A tryptophan on a strand of the target lends its broad aromatic ring to this binding site. The target is the large subunit of a phage terminase from Bacillota, possibly just one domain of it, and the design is a 72-residue minibinder.

Target sequence: MKKYGSQTPTKSVILDYKKSLGNEAVELYKKTGRSPFPWQEKMVNDLFAINDEKLWTHSKFGYAVPRRNGKTEVVYMAELWGLFNGLNILHTAHRISTSHSSFEKMKKYLEDMGLVDKENFTSIKAKGQERIELTEHGGVIQFRTRTSTGGLGEGFDMLIIDEAQEYTDDQESALKYTVTDSDNPMTISYWEQAISRCSQSIKAN

Starting binder: MSKDDDEYDFEWRQFMALIDVLSDNSDFEWMVMFAVGPRNASPEQRKRASEKAREFFRDLQEAWDRDQEEDR

Co-folded model of the target and the binder:
Amino acid sequence: MKKYGSQTPTKSVILDYKKSLGNEAVELYKKTGRSPFPWQEKMVNDLFAINDEKLWTHSKFGYAVPRRNGKTEVVYMAELWGLFNGLNILHTAHRISTSHSSFEKMKKYLEDMGLVDKENFTSIKAKGQERIELTEHGGVIQFRTRTSTGGLGEGFDMLIIDEAQEYTDDQESALKYTVTDSDNPMTISYWEQAISRCSQSIKAN
Amino acid sequence: MSKDDDEYDFEWRQFMALIDVLSDNSDFEWMVMFAVGPRNASPEQRKRASEKAREFFRDLQEAWDRDQEEDR
């Protein structure tokens, strides 16, 4: 029974574009001491495509990456860019542990860039209500589970749906409108796929 | 609530339903990316995005059918 190679095609819909802000996001990410893989860099450039009116070419962007750690790195690059550009970001996950992990990762990345908590940014570690706000650039990111997003009265510029496989129709109905008042809304959803039990033999090829 | 906010809802919901099925399959090893936009699209932009989404769904369905045939 053959399962390798023949089961891993890349499938995508990406609209044509001439310009992208992806390089800005990549440059911020490199200040954390990290470099994106080529596929991550390409995806960030597709994600941040802009048109002549300076609107996102892709107002909704979804992806699944079955074989590789690092699918969340694309989102972290986008969130770093958003923070340094004054965006209001809502990062949602299904589990509190996932939400908290993303908060800790973003805080670590800012610190690796040389930023200091309570000087260059403020972080609030409060279970289910974690938050980071940049002092100078004014970007804000809130980390919530999807069940704890009740009572959010403010609008957002960027909505992140982590663990999209757990995202229900009722949750979507409530959350998709949190970005409608933004001048340039963006929604990013990503699916956590099972790493194939045979993936170690597939990756090389 | 603005009707413009529902602009790509049909295509997006189709994508979400499809990828949920694919991601539950332990043999699924495709990298999949799907995007729609822009906001406030002209009729031509909207038509173009719909056409690309339809091509994607067709291509993905064909690839899935081929993959299921090989499992037998």

The structures are models, and every reported effect on binding comes from computation rather than experiment.

That tryptophan is target W191. The binder's first helix lies against it, while the binder's strand pairs with target K11 and V13 on one side and G62 and A64 on the other. A second helix covers target K11 through L15. Each step edits the incumbent, the best binder so far.

What happens with W30L, just before the strand, and M33L, within it?

Prediction: This is expected to be a much weaker binder, so the start remains the incumbent. L33 keeps its backbone hydrogen bonds and adds packing on target I14 and F61, while L30 still touches target P9. Binder P38 and K52 lose some packing, but the contacts do not clearly explain so large a drop.

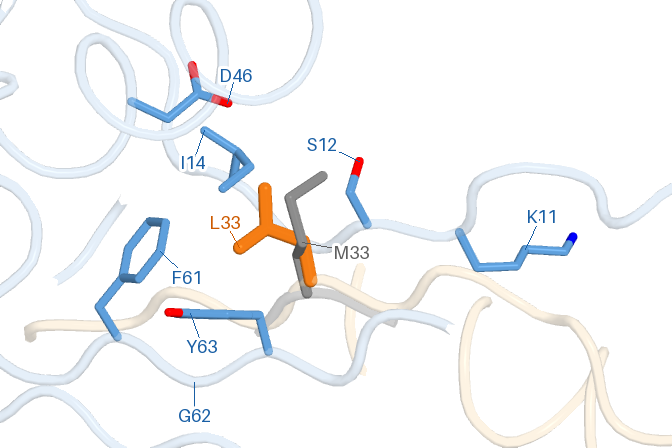
M33L near target K11, S12, I14 and F61, with the old side chain gray, the new one orange and target residues blue. Dashes in these pictures mark polar contacts in a single prediction; the text follows the consensus of the predictions, so the two can differ.

How do G37A, after the strand, and K52E and D71E, in the second helix, fare?

Prediction: The calculation strongly disfavors them, and they are dropped. The pose shifts. K52 packs on target V13 and L15 and hydrogen-bonds to the I14 backbone, whereas E52 only grazes this stretch. A negative charge near target D16 may also hurt, though the three edits cannot be separated.

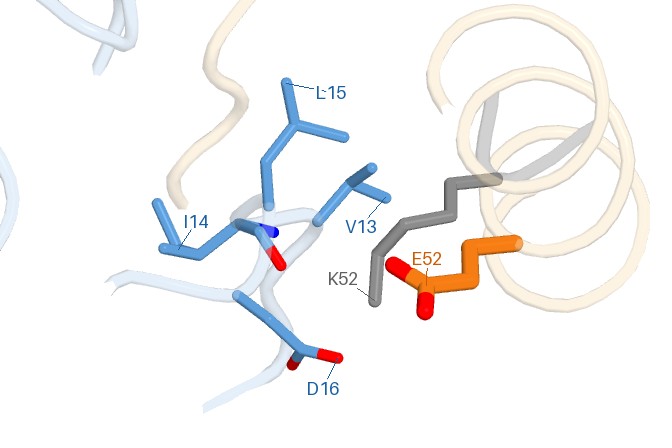
K52E beside target V13, I14, L15 and D16.

What about Y8F in the first helix, with F34M in the strand?

Prediction: The predicted effect is negative, and the incumbent stays. Without its hydroxyl, residue 8 loses a faint touch on target S59. M34 keeps the phenylalanine's packing on target V13 and backbone bond to G62, so the contacts offer little explanation.

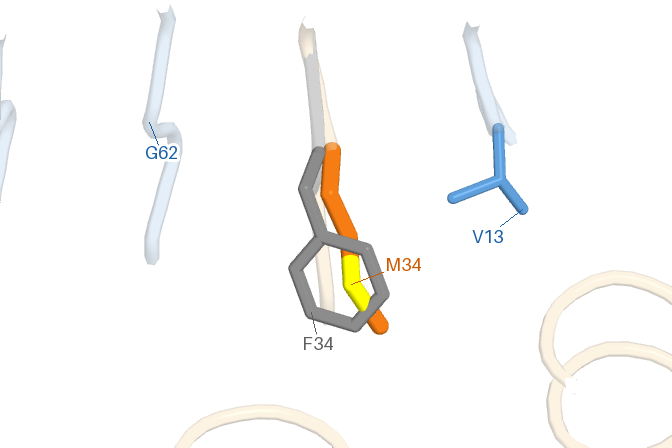
F34M with target V13 and G62.

Suppose the strand takes V32I and F34V?

Prediction: A much weaker binder is expected, and the pair is discarded. The pose shifts: residue 32 bonds to the backbone of target K11 instead of A64, and residue 34 leaves target V13 and G62 for I14 and F61. Valine may be too small to hold the original seat.

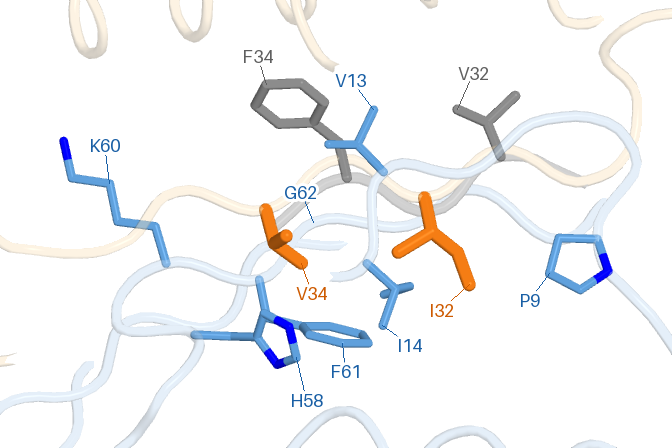
F34V and V32I near target V13, I14, F61 and G62.

And if the strand takes V32I and M33I?

Prediction: The calculation favors this pair, which becomes the incumbent. Both residues keep their backbone bonds, and I33 extends its packing from target S12 and M43 to I14 and F61. Leucine reaches the same residues, so isoleucine's strand-friendly branching may matter, but the accompanying edits differ and neither change earns sole credit.

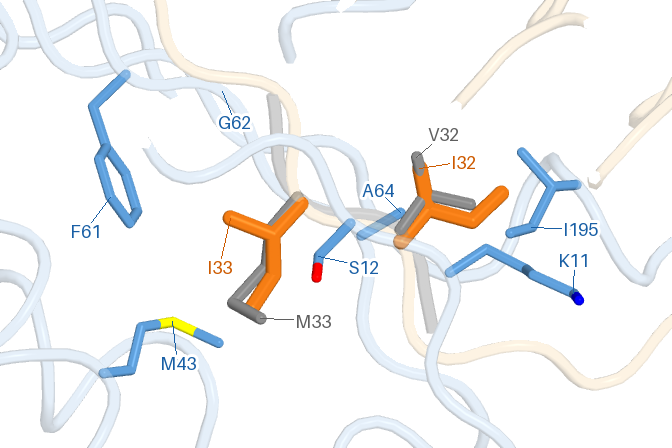
M33I and V32I near target S12, M43, F61 and A64.

What follows from D5E and L22S, both in the first helix?

Prediction: The predicted effect is strongly negative, and neither is kept. Residue 5 loses glancing contacts with target K60 and T180, and S22 just brushes target Q193. L22 has no steady target contact, so any contribution it makes may be to the binder's own fold.

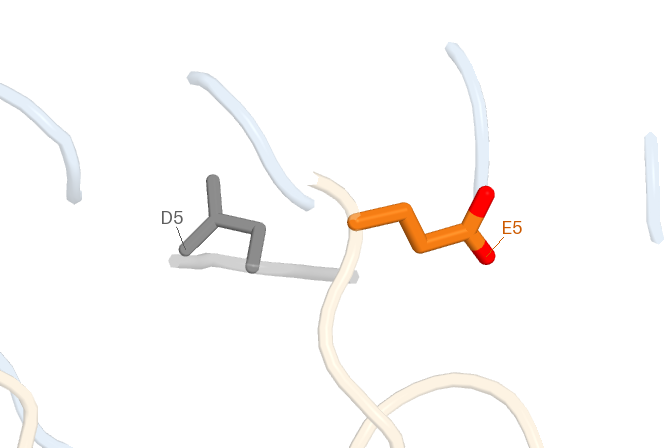
D5E, with the old binder laid onto the new pose and no target residue close enough to draw.

How does the design take N25F, in the loop before the strand, and A63T, in the second helix?

Prediction: It is expected to be a far weaker binder, leaving the incumbent in place. T63 gains a hydrogen bond to target K11, F25 finds no steady partner, and binder M31 loses its packing on target T10. These small changes leave the drop largely unexplained.

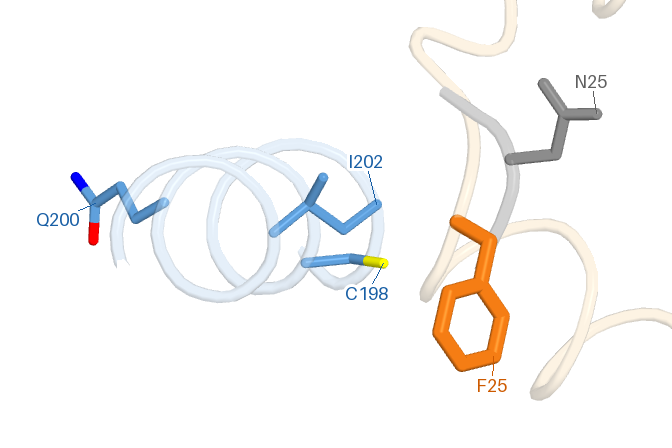
N25F with target C198, Q200 and I202.

What comes of S23V, near the first helix's end, and E29R, in the following loop?

Prediction: The result is expected to be a stronger binder and becomes the incumbent. Serine only skims target A194 and I195, but valine packs on W191 and forms a backbone hydrogen bond with A194. R29 trades a salt bridge with target R67 for a nearby like charge, so the nonpolar contact at 23 is the likelier benefit, though it is not tested alone.

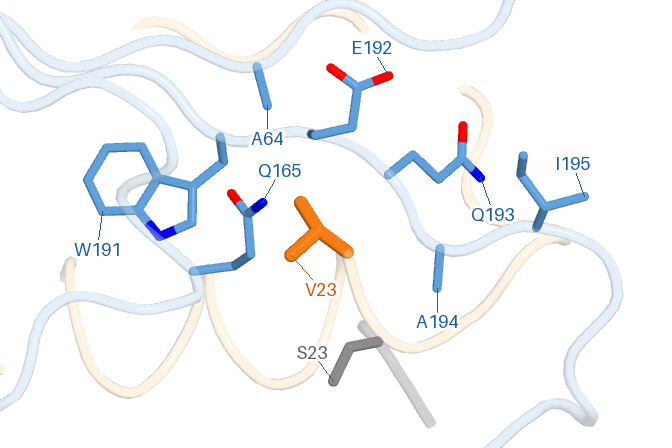
S23V beside target W191, Q193, A194 and I195.

Does anything change with R29D in that loop and E70L near the binder's end?

Prediction: The predicted effect is about neutral, so the incumbent stands. D29 removes the like charge beside target R67 but forms no salt bridge, merely grazing P66. Residue 70 has no steady target contact either way.

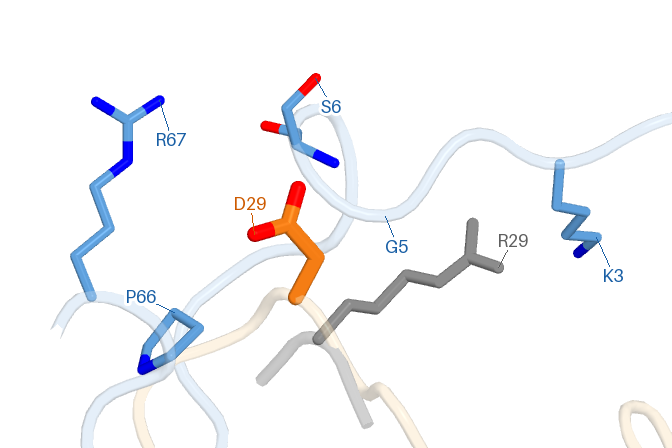
R29D near target P66 and R67.

What about D9T and R48M in the helices, with A35L in the strand?

Prediction: The set is heavily disfavored by the calculation and is dropped. L35 keeps the backbone bond to target V13 but exchanges F61 packing for I14 and L15. Binder M16 and I19 lose their packing on target E172 and A64, suggesting that the added bulk disturbs the fit. The other edits remove charges near target K176 and D16 and may contribute.

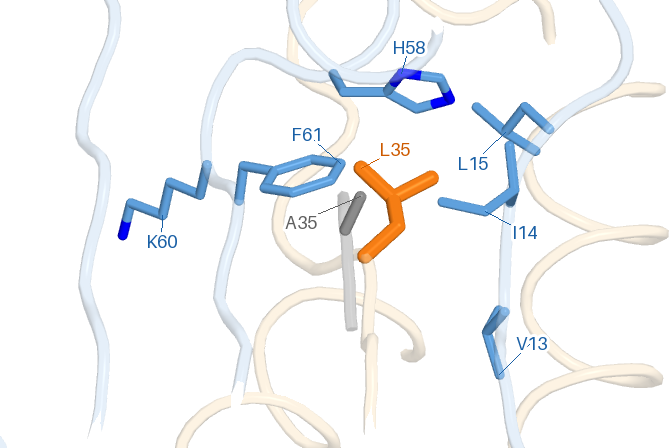
A35L among target V13, I14, L15, H58 and F61.

How do M31N in the strand and F56V in the second helix turn out?

Prediction: A large negative effect is predicted, and both are rejected. N31 hydrogen-bonds to target T10 but gives up methionine's packing on M43 and V65. V56 retains target V13 and loses K11 and S12. Both shorten a nonpolar reach, which plausibly costs more than the new bond returns.

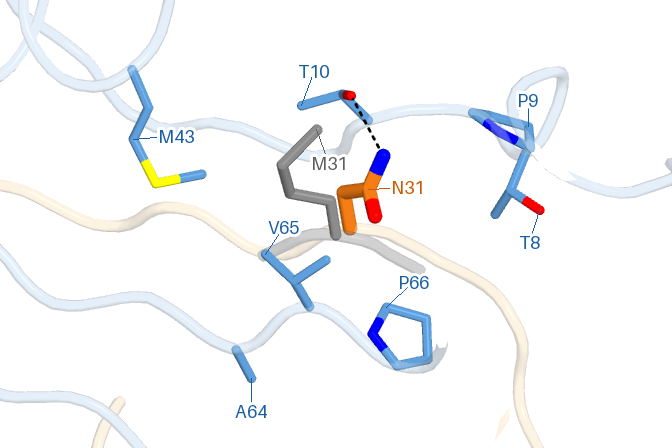
M31N near target T10, M43 and V65.

What if the first helix takes L18Q and D24E, and the loop R29M?

Prediction: The calculation shows no clear preference, and the incumbent is retained. Residue 18 has no steady target contact, residue 24 still brushes target A194, and M29 lightly touches target T8, P66 and R67. Position 29 seems tolerant of positive, negative and neutral side chains.

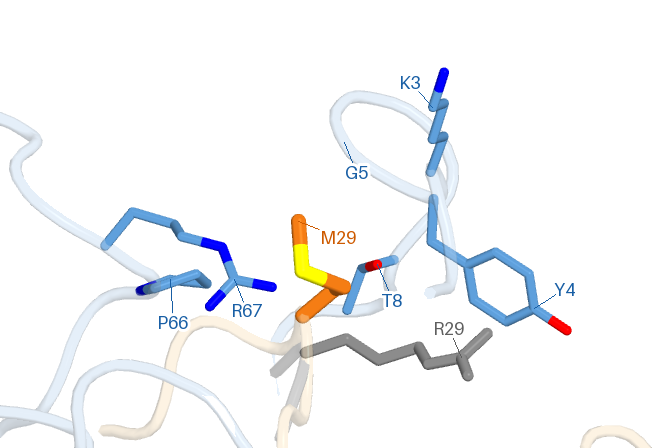
R29M near target T8, P66 and R67.

Where do S26P in the loop and V36I at the strand's end lead?

Prediction: Binding is expected to be about the same, so neither is carried forward. P26 keeps the backbone bond to target Q193 but loses packing on I195. I36 still pairs with target S59 and K60 and packs on K60, much as valine does.

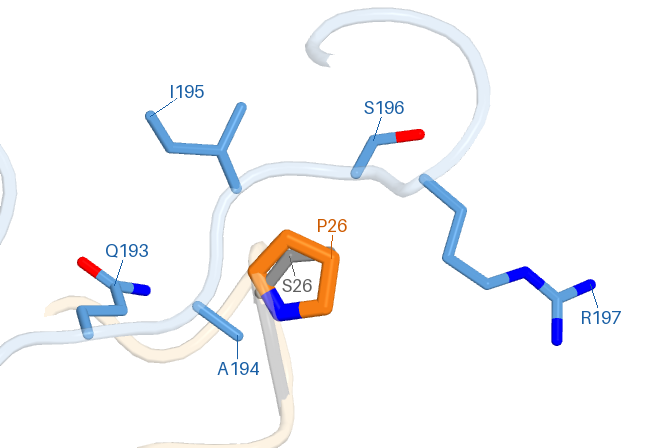
S26P beside target Q193, I195 and S196.

What happens when S26P comes with the strand edits F34I and V36M?

Prediction: The predicted effect is positive, making this the incumbent. I34 keeps its hold on target V13 and adds packing on G62 and W191, contacts that binder F15 gives up. M36 keeps its backbone pairing but stops packing on target K60, and P26 still bonds to target Q193. Since S26P appears in the preceding neutral step, the strand edits are the likelier cause. Isoleucine may combine branching with more reach than valine.

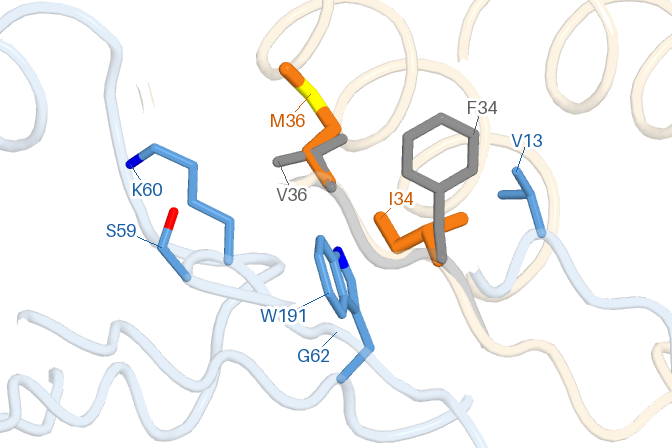
V36M and F34I near target V13, K60, G62 and W191.

How do W12Y in the first helix and the loop edits N25S and S42T fare?

Prediction: The calculation disfavors them by a wide margin, and the incumbent holds. Y12 hydrogen-bonds to the backbone of target G62 but loses tryptophan's packing on F61. S25 loses the backbone bond to target Q193, binder R13 lets go of target D169, and residue 42 has no steady contact. The smaller ring and the looser loop could both matter.

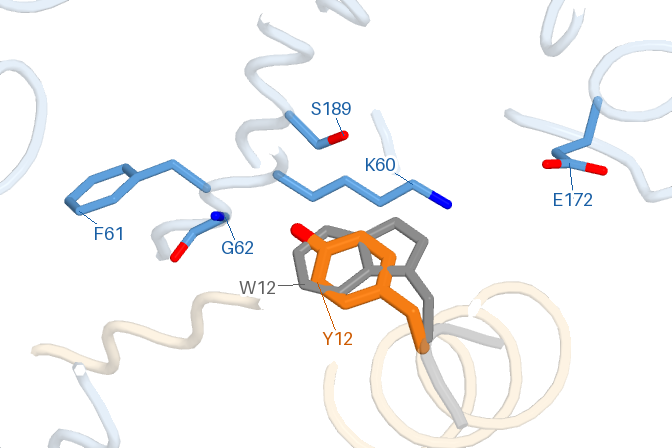
W12Y near target K60, F61 and G62.

The best design overall carries S23V, S26P, E29R, V32I, M33I, F34I and V36M. It is expected to be a much stronger binder than the start, and its interface is modelled with confidence.

Final binder: MSKDDDEYDFEWRQFMALIDVLVDNPDFRWMIIIAMGPRNASPEQRKRASEKAREFFRDLQEAWDRDQEEDR

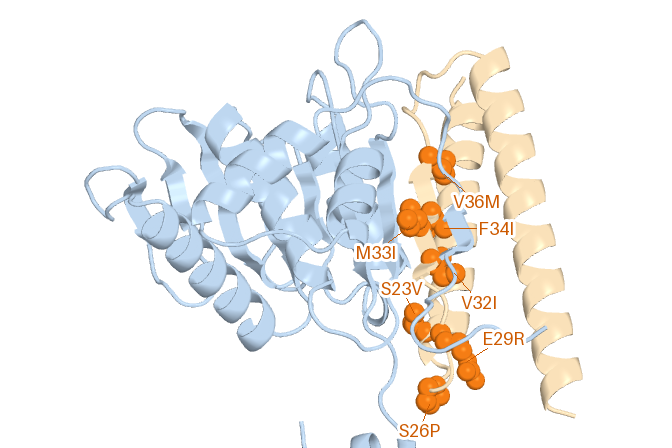
The final complex, target pale blue and binder pale orange, with side chains that differ from the start as orange spheres.

For this target, the predictions favor a binder strand at positions 31 to 36, paired with target K11 and V13 on one side and K60, G62 and A64 on the other. They favor a long nonpolar residue at 31, isoleucines at 32 to 34 and a small residue at 35. Target W191 is best met by nonpolar side chains at binder 16, 19, 23 and 34.

Around that core, the favored binder keeps large aromatics at 12 and 56, lysine at 52 near target D16, and a loop whose backbone bonds to target Q193. Positions 18, 29 and 70 look permissive. Because the edits come in groups, these preferences are inferences, but the predictions advise against shifting the strand pairing, crowding position 35, reversing the charge at 52, or trading broad nonpolar packing for a lone hydrogen bond.